The target is a DUF4145 domain-containing protein from Pseudomonadota.

Target sequence: MAESITLQIDPEAEVRIERVRKHLPSGSDLTLIALKGHLLAEEALDDLIRFYCKNPEHLADVEIRFQVKTRLARALSDHVVWPGLWPLLDALNTVRNDLAHNLDSPKLKDRINRFLVLRKELAPLLNDPKIDPSNWDAIAERFRSDISLLLGQLTGAGMMVRTLESQAQPIIPTDAAQ

Starting minibinder sequence: MDYLDELVEKVEENLGRKLTEEQRKEIIEKARKLIDKFAEKLGDESEEYKKQLARPPAGYFFLNIKFN

A model of the two together, with the target as the first chain:
Amino acid sequence: MAESITLQIDPEAEVRIERVRKHLPSGSDLTLIALKGHLLAEEALDDLIRFYCKNPEHLADVEIRFQVKTRLARALSDHVVWPGLWPLLDALNTVRNDLAHNLDSPKLKDRINRFLVLRKELAPLLNDPKIDPSNWDAIAERFRSDISLLLGQLTGAGMMVRTLESQAQPIIPTDAAQ
Amino acid sequence: MDYLDELVEKVEENLGRKLTEEQRKEIIEKARKLIDKFAEKLGDESEEYKKQLARPPAGYFFLNIKFN
């Protein structure tokens, strides 16, 4: 019997993307995009933390702030997780905190622009032109797209951890010959 | 070549195995279809966005890889 690798589409990935499509708004309501995107990011971040933990039940029902979750996930992660996740999560959290503390947020658009600039610096697109700062429909579309990219990277990290534990973890001992 | 070649190389590295050419083509074809589908659902079908969406580990969540 020949050894083989079975390749299947992970149905949990389809469920996750459908949650993003369903709940991340498609309009130009920047506040709603930020709030829903932050909630989706926290869900994915929670999953990533649990998948890295040896004993995740000890985190059940513990209230942990988003910023602390970001630092915990970073402390648990290794080189296979894209390091751009952490500053982008922090920037998204800054947008959400501004909304939580201000009934009127005159700096919301500036906070969102800082998130977009940071994504451009960390993960540049080939054709990543400046968006007219007065074109808030275009800004909202880019913000939603960059949040979706962040959510995809978080989800992928979680699925990788779950998937690779059923497979060999080749740790090549580089110091064994020294 | 294909922007998904880096995904396959990362898969091979993490599995500790080389894939056959047929397995490599199958992964690329399935991943491309899913990335195209989800880029459309997410409203940005540019090749640059698809490349960033496909960057590992995100590309991994489209696949369930198991040894038999």

All structures and binding effects here are model predictions, and experiments might show otherwise.

## Candidate 1: position 62

What happens when the binder's Phe62, which only grazes the target's Gln8, Ile9, Asp10 and Ala13, takes the mutation Phe62→Leu?

Computed binding holds steady, and the starting design remains the baseline, the best design so far. Leu62 makes a backbone hydrogen bond with the target's Asp10, while binder Asp44 loses its salt bridge to target Arg142. The ring seems dispensable.

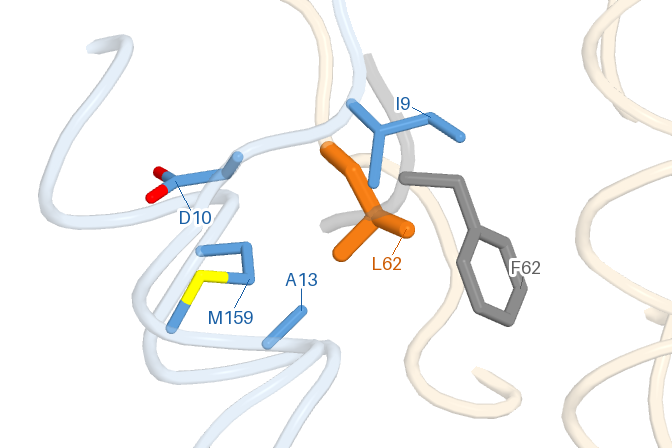
Phe62→Leu near the target's Ile9, Asp10 and Ala13, with the old side chain gray, the new one orange and target residues blue. Dashes in these pictures mark polar contacts in a single prediction; the text goes by what most predictions agree on, which may be fewer bonds.

## Candidate 2: positions 48 and 63

Binder Glu48 rests against the target's Leu125 and Leu126 and hydrogen-bonds to Asn127, while binder Leu63 brushes the target's Gln8 and Asp10. What do Glu48→Tyr and Leu63→Lys do?

The pair is predicted to diminish binding, so the baseline stays. The binder cannot be placed reliably, which leaves the cause unknown.

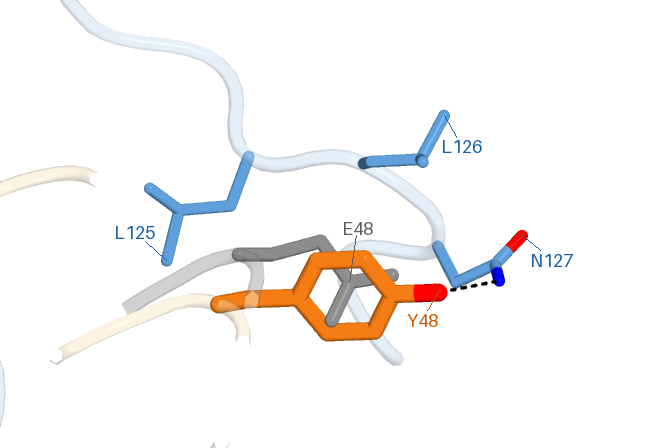
Glu48→Tyr with the target's Leu125, Leu126 and Asn127.

## Candidate 3: positions 61 and 62

How does Phe61→Tyr combine with Phe62→Leu? Phe61 lies against the target's Ile17, Thr155, Gly156 and Met159, whereas Phe62 has little contact.

Computed binding goes up sharply, and both mutations enter the baseline. Tyr61 meets the target's Met159, Met160 and Thr163, and Leu62 takes over Thr155 and Gly156. Since Leu62 alone made no difference, the gain appears to need Tyr61. Its hydroxyl may favor a more exposed position, leaving leucine to cover the flat spot at glycine.

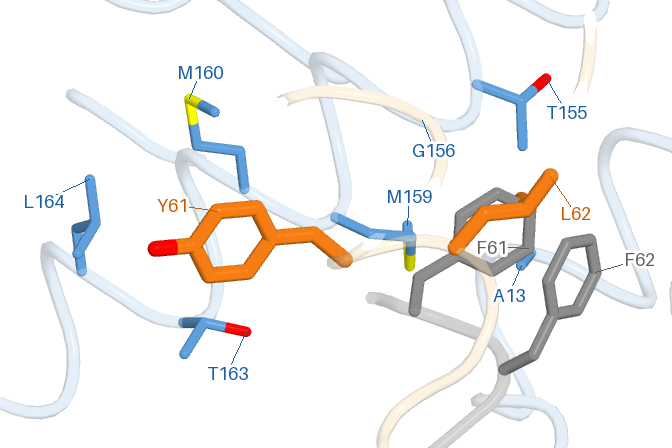
Phe61→Tyr and Phe62→Leu with the target's Thr155, Gly156, Met159, Met160 and Thr163.

## Candidate 4: position 62

Binder Leu62 now covers the target's Thr155 and Gly156. What follows from Leu62→Thr?

Computed binding goes down steeply, and Leu62 is kept. The modelled arrangement is too uncertain to read for contacts, but threonine is shorter, more polar and branched next to the backbone, so it may cover this patch poorly.

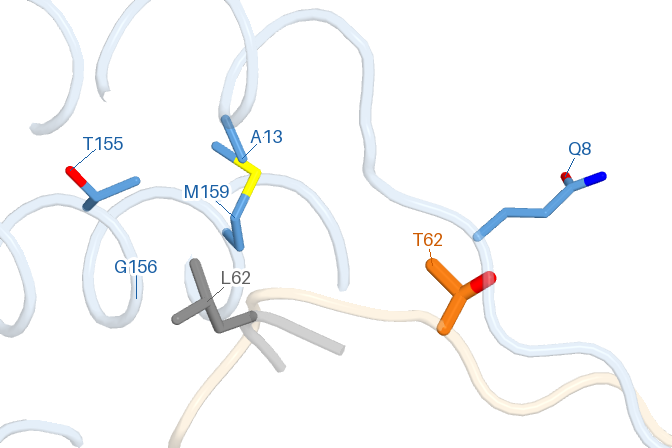
Leu62→Thr laid onto the baseline's pose, near the target's Ala13, Thr155 and Gly156.

## Candidate 5: positions 49 and 64

What about Tyr49→Met with Asn64→Ala? Tyr49 both presses against and hydrogen-bonds to the target's Ser148 and Leu149, and Asn64 hydrogen-bonds to the target backbone at Gln8.

Together they are predicted to diminish binding greatly, and neither is kept. Met49 retains the packing and Ala64 touches the target's Asp10, but the hydrogen bonds are gone at both sites. Lost polar contacts may matter, though this pair cannot show which.

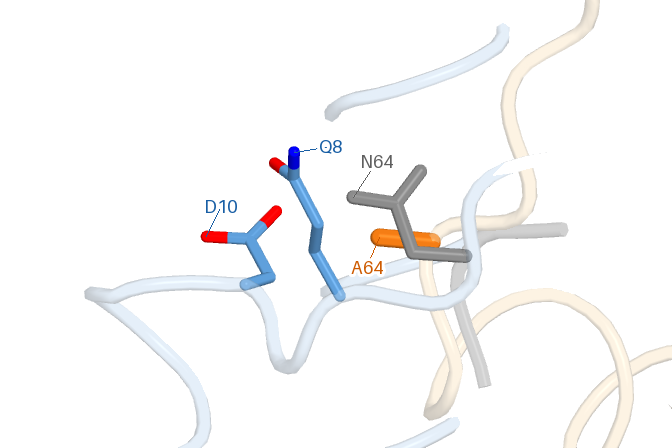
Asn64→Ala beside the target's Gln8 and Asp10.

## Candidate 6: positions 42 and 55

Binder Leu42 nestles against the target's Ile17 and Val20, with a backbone hydrogen bond to Ser148. Binder Arg55 lies on the target's Trp82 and hydrogen-bonds to the Leu122 backbone. How do Leu42→Ile and Arg55→His fare?

Computed binding goes down a long way, leaving the baseline unchanged. The binder shifts, putting Ile42 against the target's Glu18 and Arg21, and His55 by Leu125, Leu149 and Gln153. Trading nonpolar neighbors for charged ones at position 42 could be costly, but either mutation might drive the move.

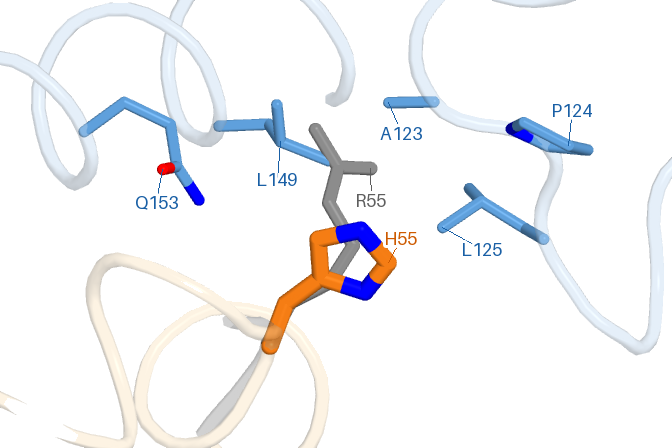
Arg55→His with the target's Leu125, Leu149 and Gln153.

## Candidate 7: positions 30 and 42

What is the effect of Lys30→Ser and Leu42→Phe? Lys30 hydrogen-bonds to the target's Ile5 backbone and leans on Leu7, while Leu42 contacts the target's Ile17, Val20 and Ser148.

A large drop in computed binding rules the pair out. Ser30 still touches the target's Leu7 but loses the hydrogen bond. Phe42 keeps the target's Ile17 and Val20 and reaches Gly152, without the bond to Ser148. Serine may be too short, the ring too bulky, or both.

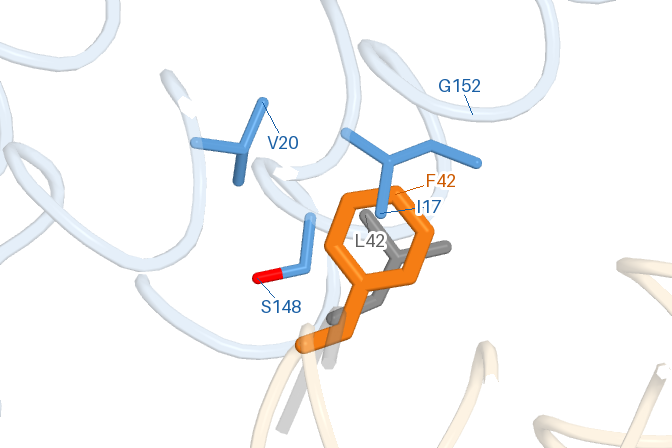
Leu42→Phe among the target's Ile17, Val20, Ser148 and Gly152.

## Candidate 8: position 68

The binder's terminal Asn68 pairs backbone to backbone with the target's Ser4 and makes a further hydrogen bond to it. Does Asn68→His matter?

Computed binding is essentially unchanged, and the baseline keeps asparagine. His68 preserves the pairing, and it touches and hydrogen-bonds to the target's Thr6. The backbone probably does most of the work here.

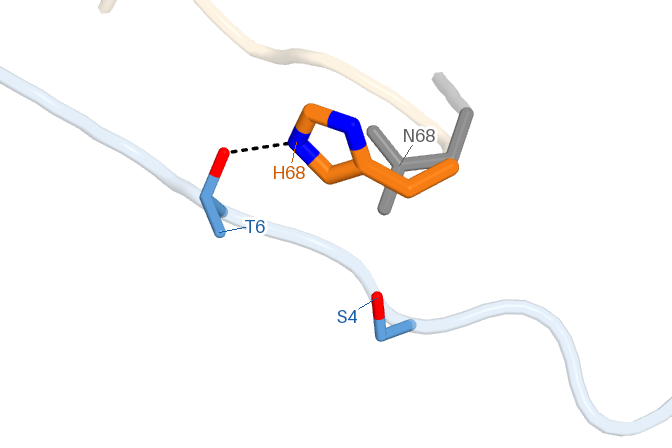
Asn68→His beside the target's Ser4 and Thr6.

## Candidate 9: position 62

What does Leu62→Val do where leucine meets the target's Thr155 and Gly156?

It is predicted to diminish binding severely, so leucine stays. Val62 touches the target's Ala13 and makes a backbone hydrogen bond with Asp10, but leaves Thr155 and Gly156. Valine is nonpolar yet shaped like threonine, which suggests that reach and branching matter beyond polarity.

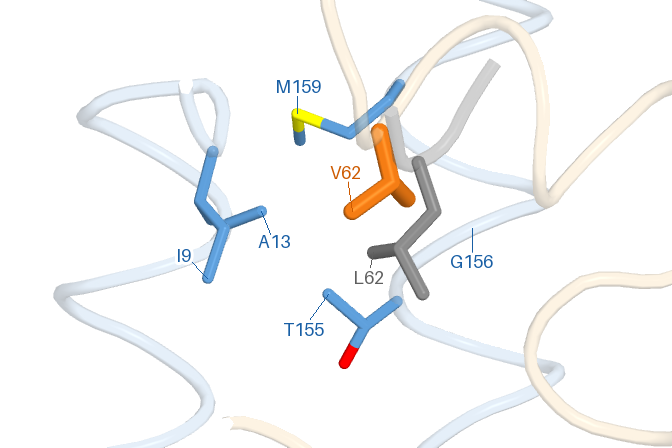
Leu62→Val with the target's Ala13, Thr155 and Gly156.

## Candidate 10: positions 30 and 49

Binder Lys30 holds the target's Ile5 backbone and Leu7, and binder Tyr49 holds the target's Ser148 and Leu149. What comes of Lys30→Phe with Tyr49→Arg?

Computed binding goes down heavily, and the baseline stands. No trustworthy pose emerges, so explanations are tentative. Phenylalanine cannot supply lysine's hydrogen bond, and arginine brings charge to a partly nonpolar patch.

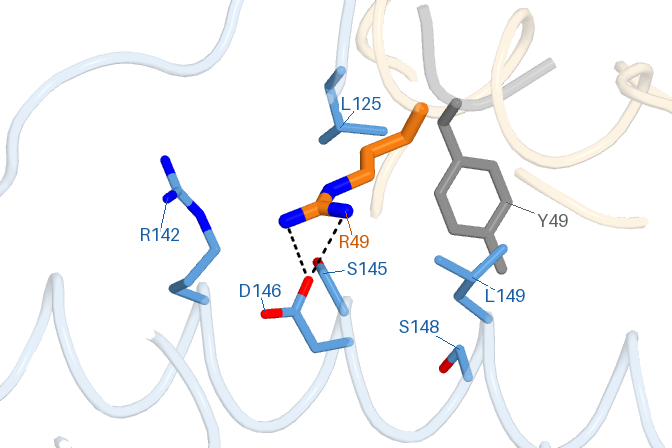
Tyr49→Arg near the target's Leu125, Ser148 and Leu149.

## Candidate 11: positions 48 and 65

How do Glu48→Lys and Ile65→Leu play out, given that Glu48 touches the target's Leu125 and Leu126, and Ile65 the target's Leu7?

They are predicted to diminish binding markedly and are dropped. Lys48 retains only the target's Leu126, while Leu65 adds Ile5 to Leu7. Binder Asn64 loses its hydrogen bond to target Gln8. The charge reversal may be unfavorable, or leucine may suit a strand less well than isoleucine. The contacts do not settle it.

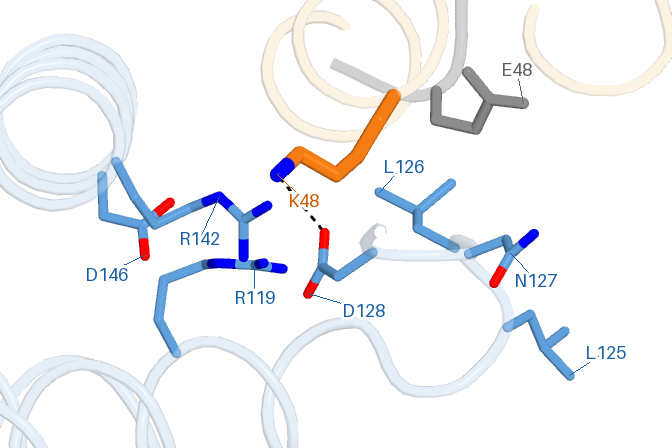
Glu48→Lys near the target's Arg119, Leu125, Leu126 and Arg142.

## Candidate 12: positions 27 and 49

Binder Ile27 touches the target's Ile5, and binder Tyr49 packs and hydrogen-bonds at the target's Ser148 and Leu149. What do Ile27→Val and Tyr49→Phe bring?

The pair is predicted to boost binding and becomes the baseline. Both new residues keep their packing partners, although Tyr49's hydrogen bonds vanish, as does the salt bridge from binder Arg17 to target Glu3. Nonpolar contact seems sufficient at position 49, but neither mutation can be credited alone.

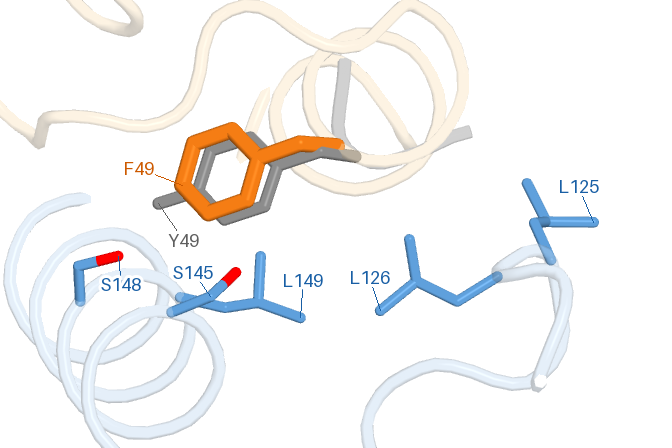
Tyr49→Phe with the target's Leu125, Ser148 and Leu149.

## Candidate 13: position 38

Binder Phe38 sits against the target's Ile9 and Ile17. What changes with Phe38→Ile?

Computed binding goes up, and Ile38 joins the baseline. It touches the same target isoleucines. Elsewhere, binder Arg17 regains target Glu3, binder Glu26 meets target Ile5, and binder Leu34 meets target Gln8. The smaller side chain may let its helix settle closer to the target's strand.

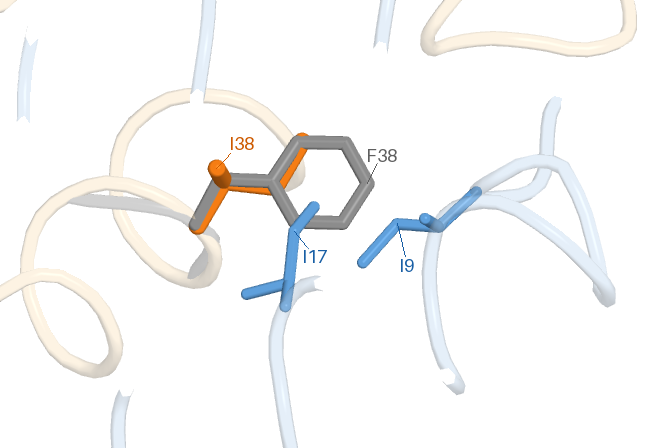
Phe38→Ile against the target's Ile9 and Ile17.

## Candidate 14: positions 43 and 56

What happens in the binder's loops with Gly43→Tyr and Pro56→Met? Gly43 only skims the target's Arg144, and Pro56 the target's Trp82.

Computed binding goes down substantially, and both mutations are discarded. Tyr43 lies against the target's Arg21 and Arg144, Met56 finds no lasting partner, and binder Leu42 loses its backbone bond to target Arg144. Glycine permits unusual turns and proline stiffens them, so either replacement may disturb the binder's shape.

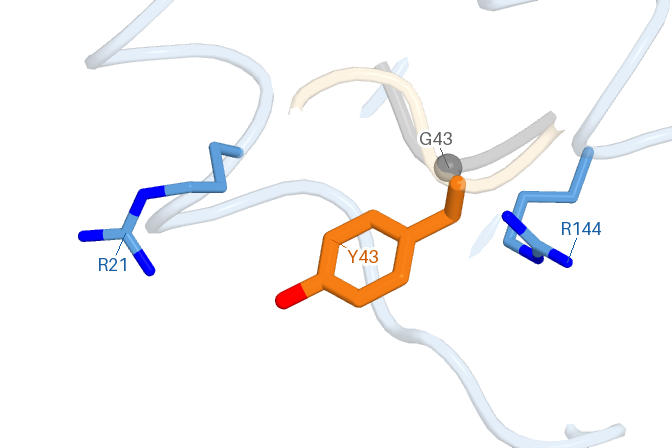
Gly43→Tyr with the target's Arg21 and Arg144.

## Candidate 15: positions 17 and 49

Binder Arg17 forms a salt bridge with the target's Glu3, and binder Phe49 covers the target's Ser148 and Leu149. What results from Arg17→Lys and Phe49→Met?

This combination is predicted to diminish binding, so the baseline holds. Met49 keeps the same partners, but Lys17 makes no persistent contact, and binder Gln23 also lets go of target Glu3. Lysine may lack the reach of arginine's forked tip, though the two mutations are not separated here.

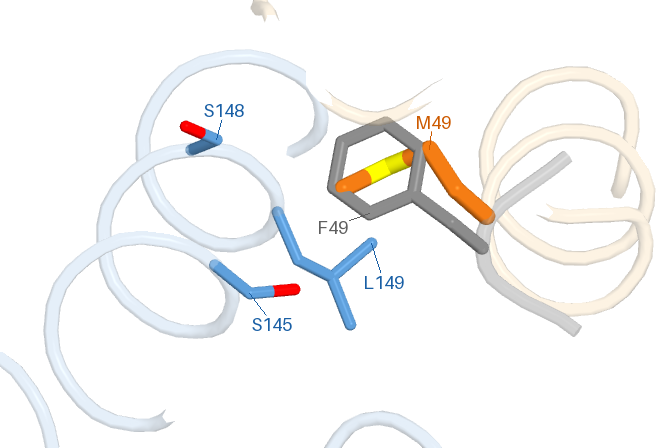
Phe49→Met beside the target's Ser145, Ser148 and Leu149.

## Candidate 16: positions 56 and 65

Where do Pro56→Trp and Ile65→Gln lead? Pro56 is only lightly in touch with the target's Trp82, while Ile65 rests on the target's Leu7.

Computed binding goes down drastically, and neither is carried forward. The binder's placement becomes doubtful. Losing proline may loosen the loop, and polar glutamine may be a poor partner for leucine, but both ideas are conjecture.

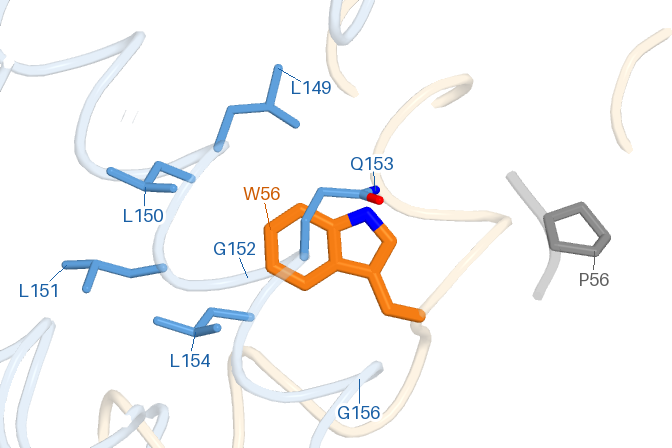
Pro56→Trp laid onto the baseline's pose, near the target's Leu149, Gly152 and Gln153.

## Candidate 17: positions 41 and 62

Binder Lys41 forms salt bridges with the target's Glu14 and Glu18 and lies along Ile17 and Arg21. Binder Leu62 covers the target's Thr155 and Gly156 and bonds to the Asp10 backbone. How do Lys41→Glu and Leu62→Ile compare?

They are predicted to diminish binding, and the baseline is retained. Glu41 keeps the packing but swaps the salt bridges for a like charge near the target's Glu18. Ile62 holds the target's Asp10 and Gly156 but loses Thr155. Repulsion and poorer fit could each contribute.

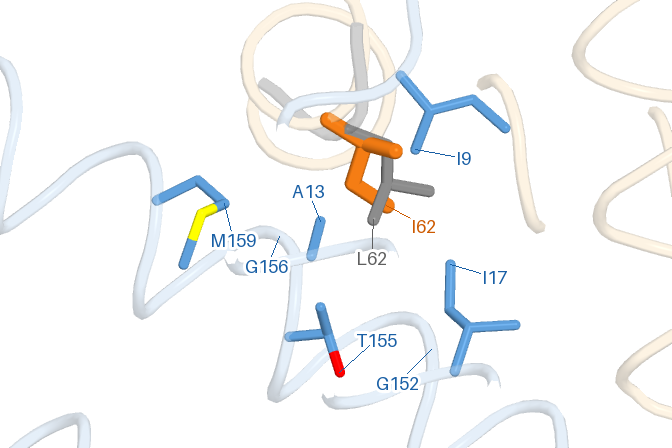
Leu62→Ile with the target's Ala13, Thr155 and Gly156.

## Candidate 18: position 49

What does Phe49→Met do by itself, where the ring contacts the target's Ser148 and Leu149?

Computed binding stays about level, and Phe49 remains. Met49 touches the same residues, so a flexible nonpolar chain appears adequate. This points to Arg17→Lys in candidate 15 and, less directly because the baseline differed, to Asn64→Ala in candidate 5.

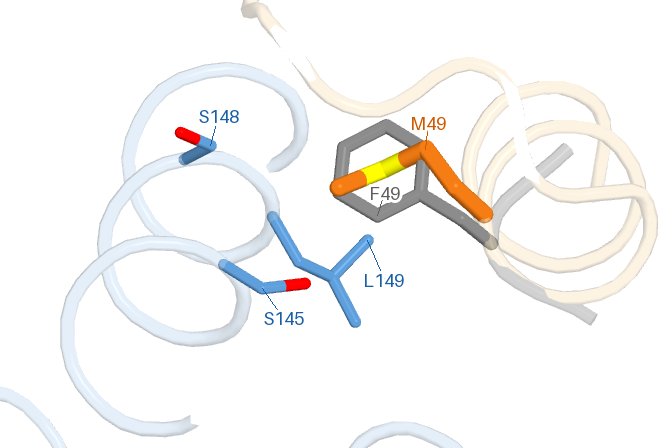
Phe49→Met with the target's Ser145, Ser148 and Leu149.

## What does this target want from a binder?

The best design is candidate 13, which carries Ile27→Val, Phe38→Ile, Tyr49→Phe, Phe61→Tyr and Phe62→Leu. Its interface is confidently modelled, and its computed binding is far above that of the start.

Final sequence: MDYLDELVEKVEENLGRKLTEEQRKEVIEKARKLIDKIAEKLGDESEEFKKQLARPPAGYYLLNIKFN

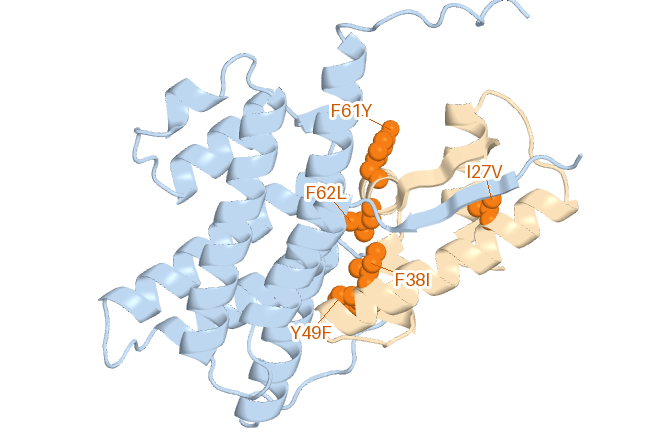
The whole final complex, with the target pale blue, the binder pale orange and side chains that differ from the start as orange spheres.

The predictions favor a binder strand that pairs with the target's Ser4, Thr6 and Gln8, alongside nonpolar side chains fitted to the target's helices. The clearest preferences are binder Tyr61 and Leu62 together over the target's Thr155 to Thr163, and isoleucine rather than phenylalanine at binder position 38, against target Ile9 and Ile17. Binder position 49 accepts phenylalanine or methionine by target Leu149, and position 68 accepts asparagine or histidine.

Evidence from paired mutations is less certain. It favors keeping binder Arg17 by target Glu3, Lys30 by the target's Ile5 backbone, Lys41 by target Glu14 and Glu18, Leu42 by target Ile17 and Val20, and Asn64 and Ile65 in the strand.

The predictions argue most directly against short, branched side chains at binder position 62. More tentatively, they discourage reversing the charge of binder Lys41 or Glu48, and replacing the binder's loop residues Gly43 and Pro56 with bulky ones.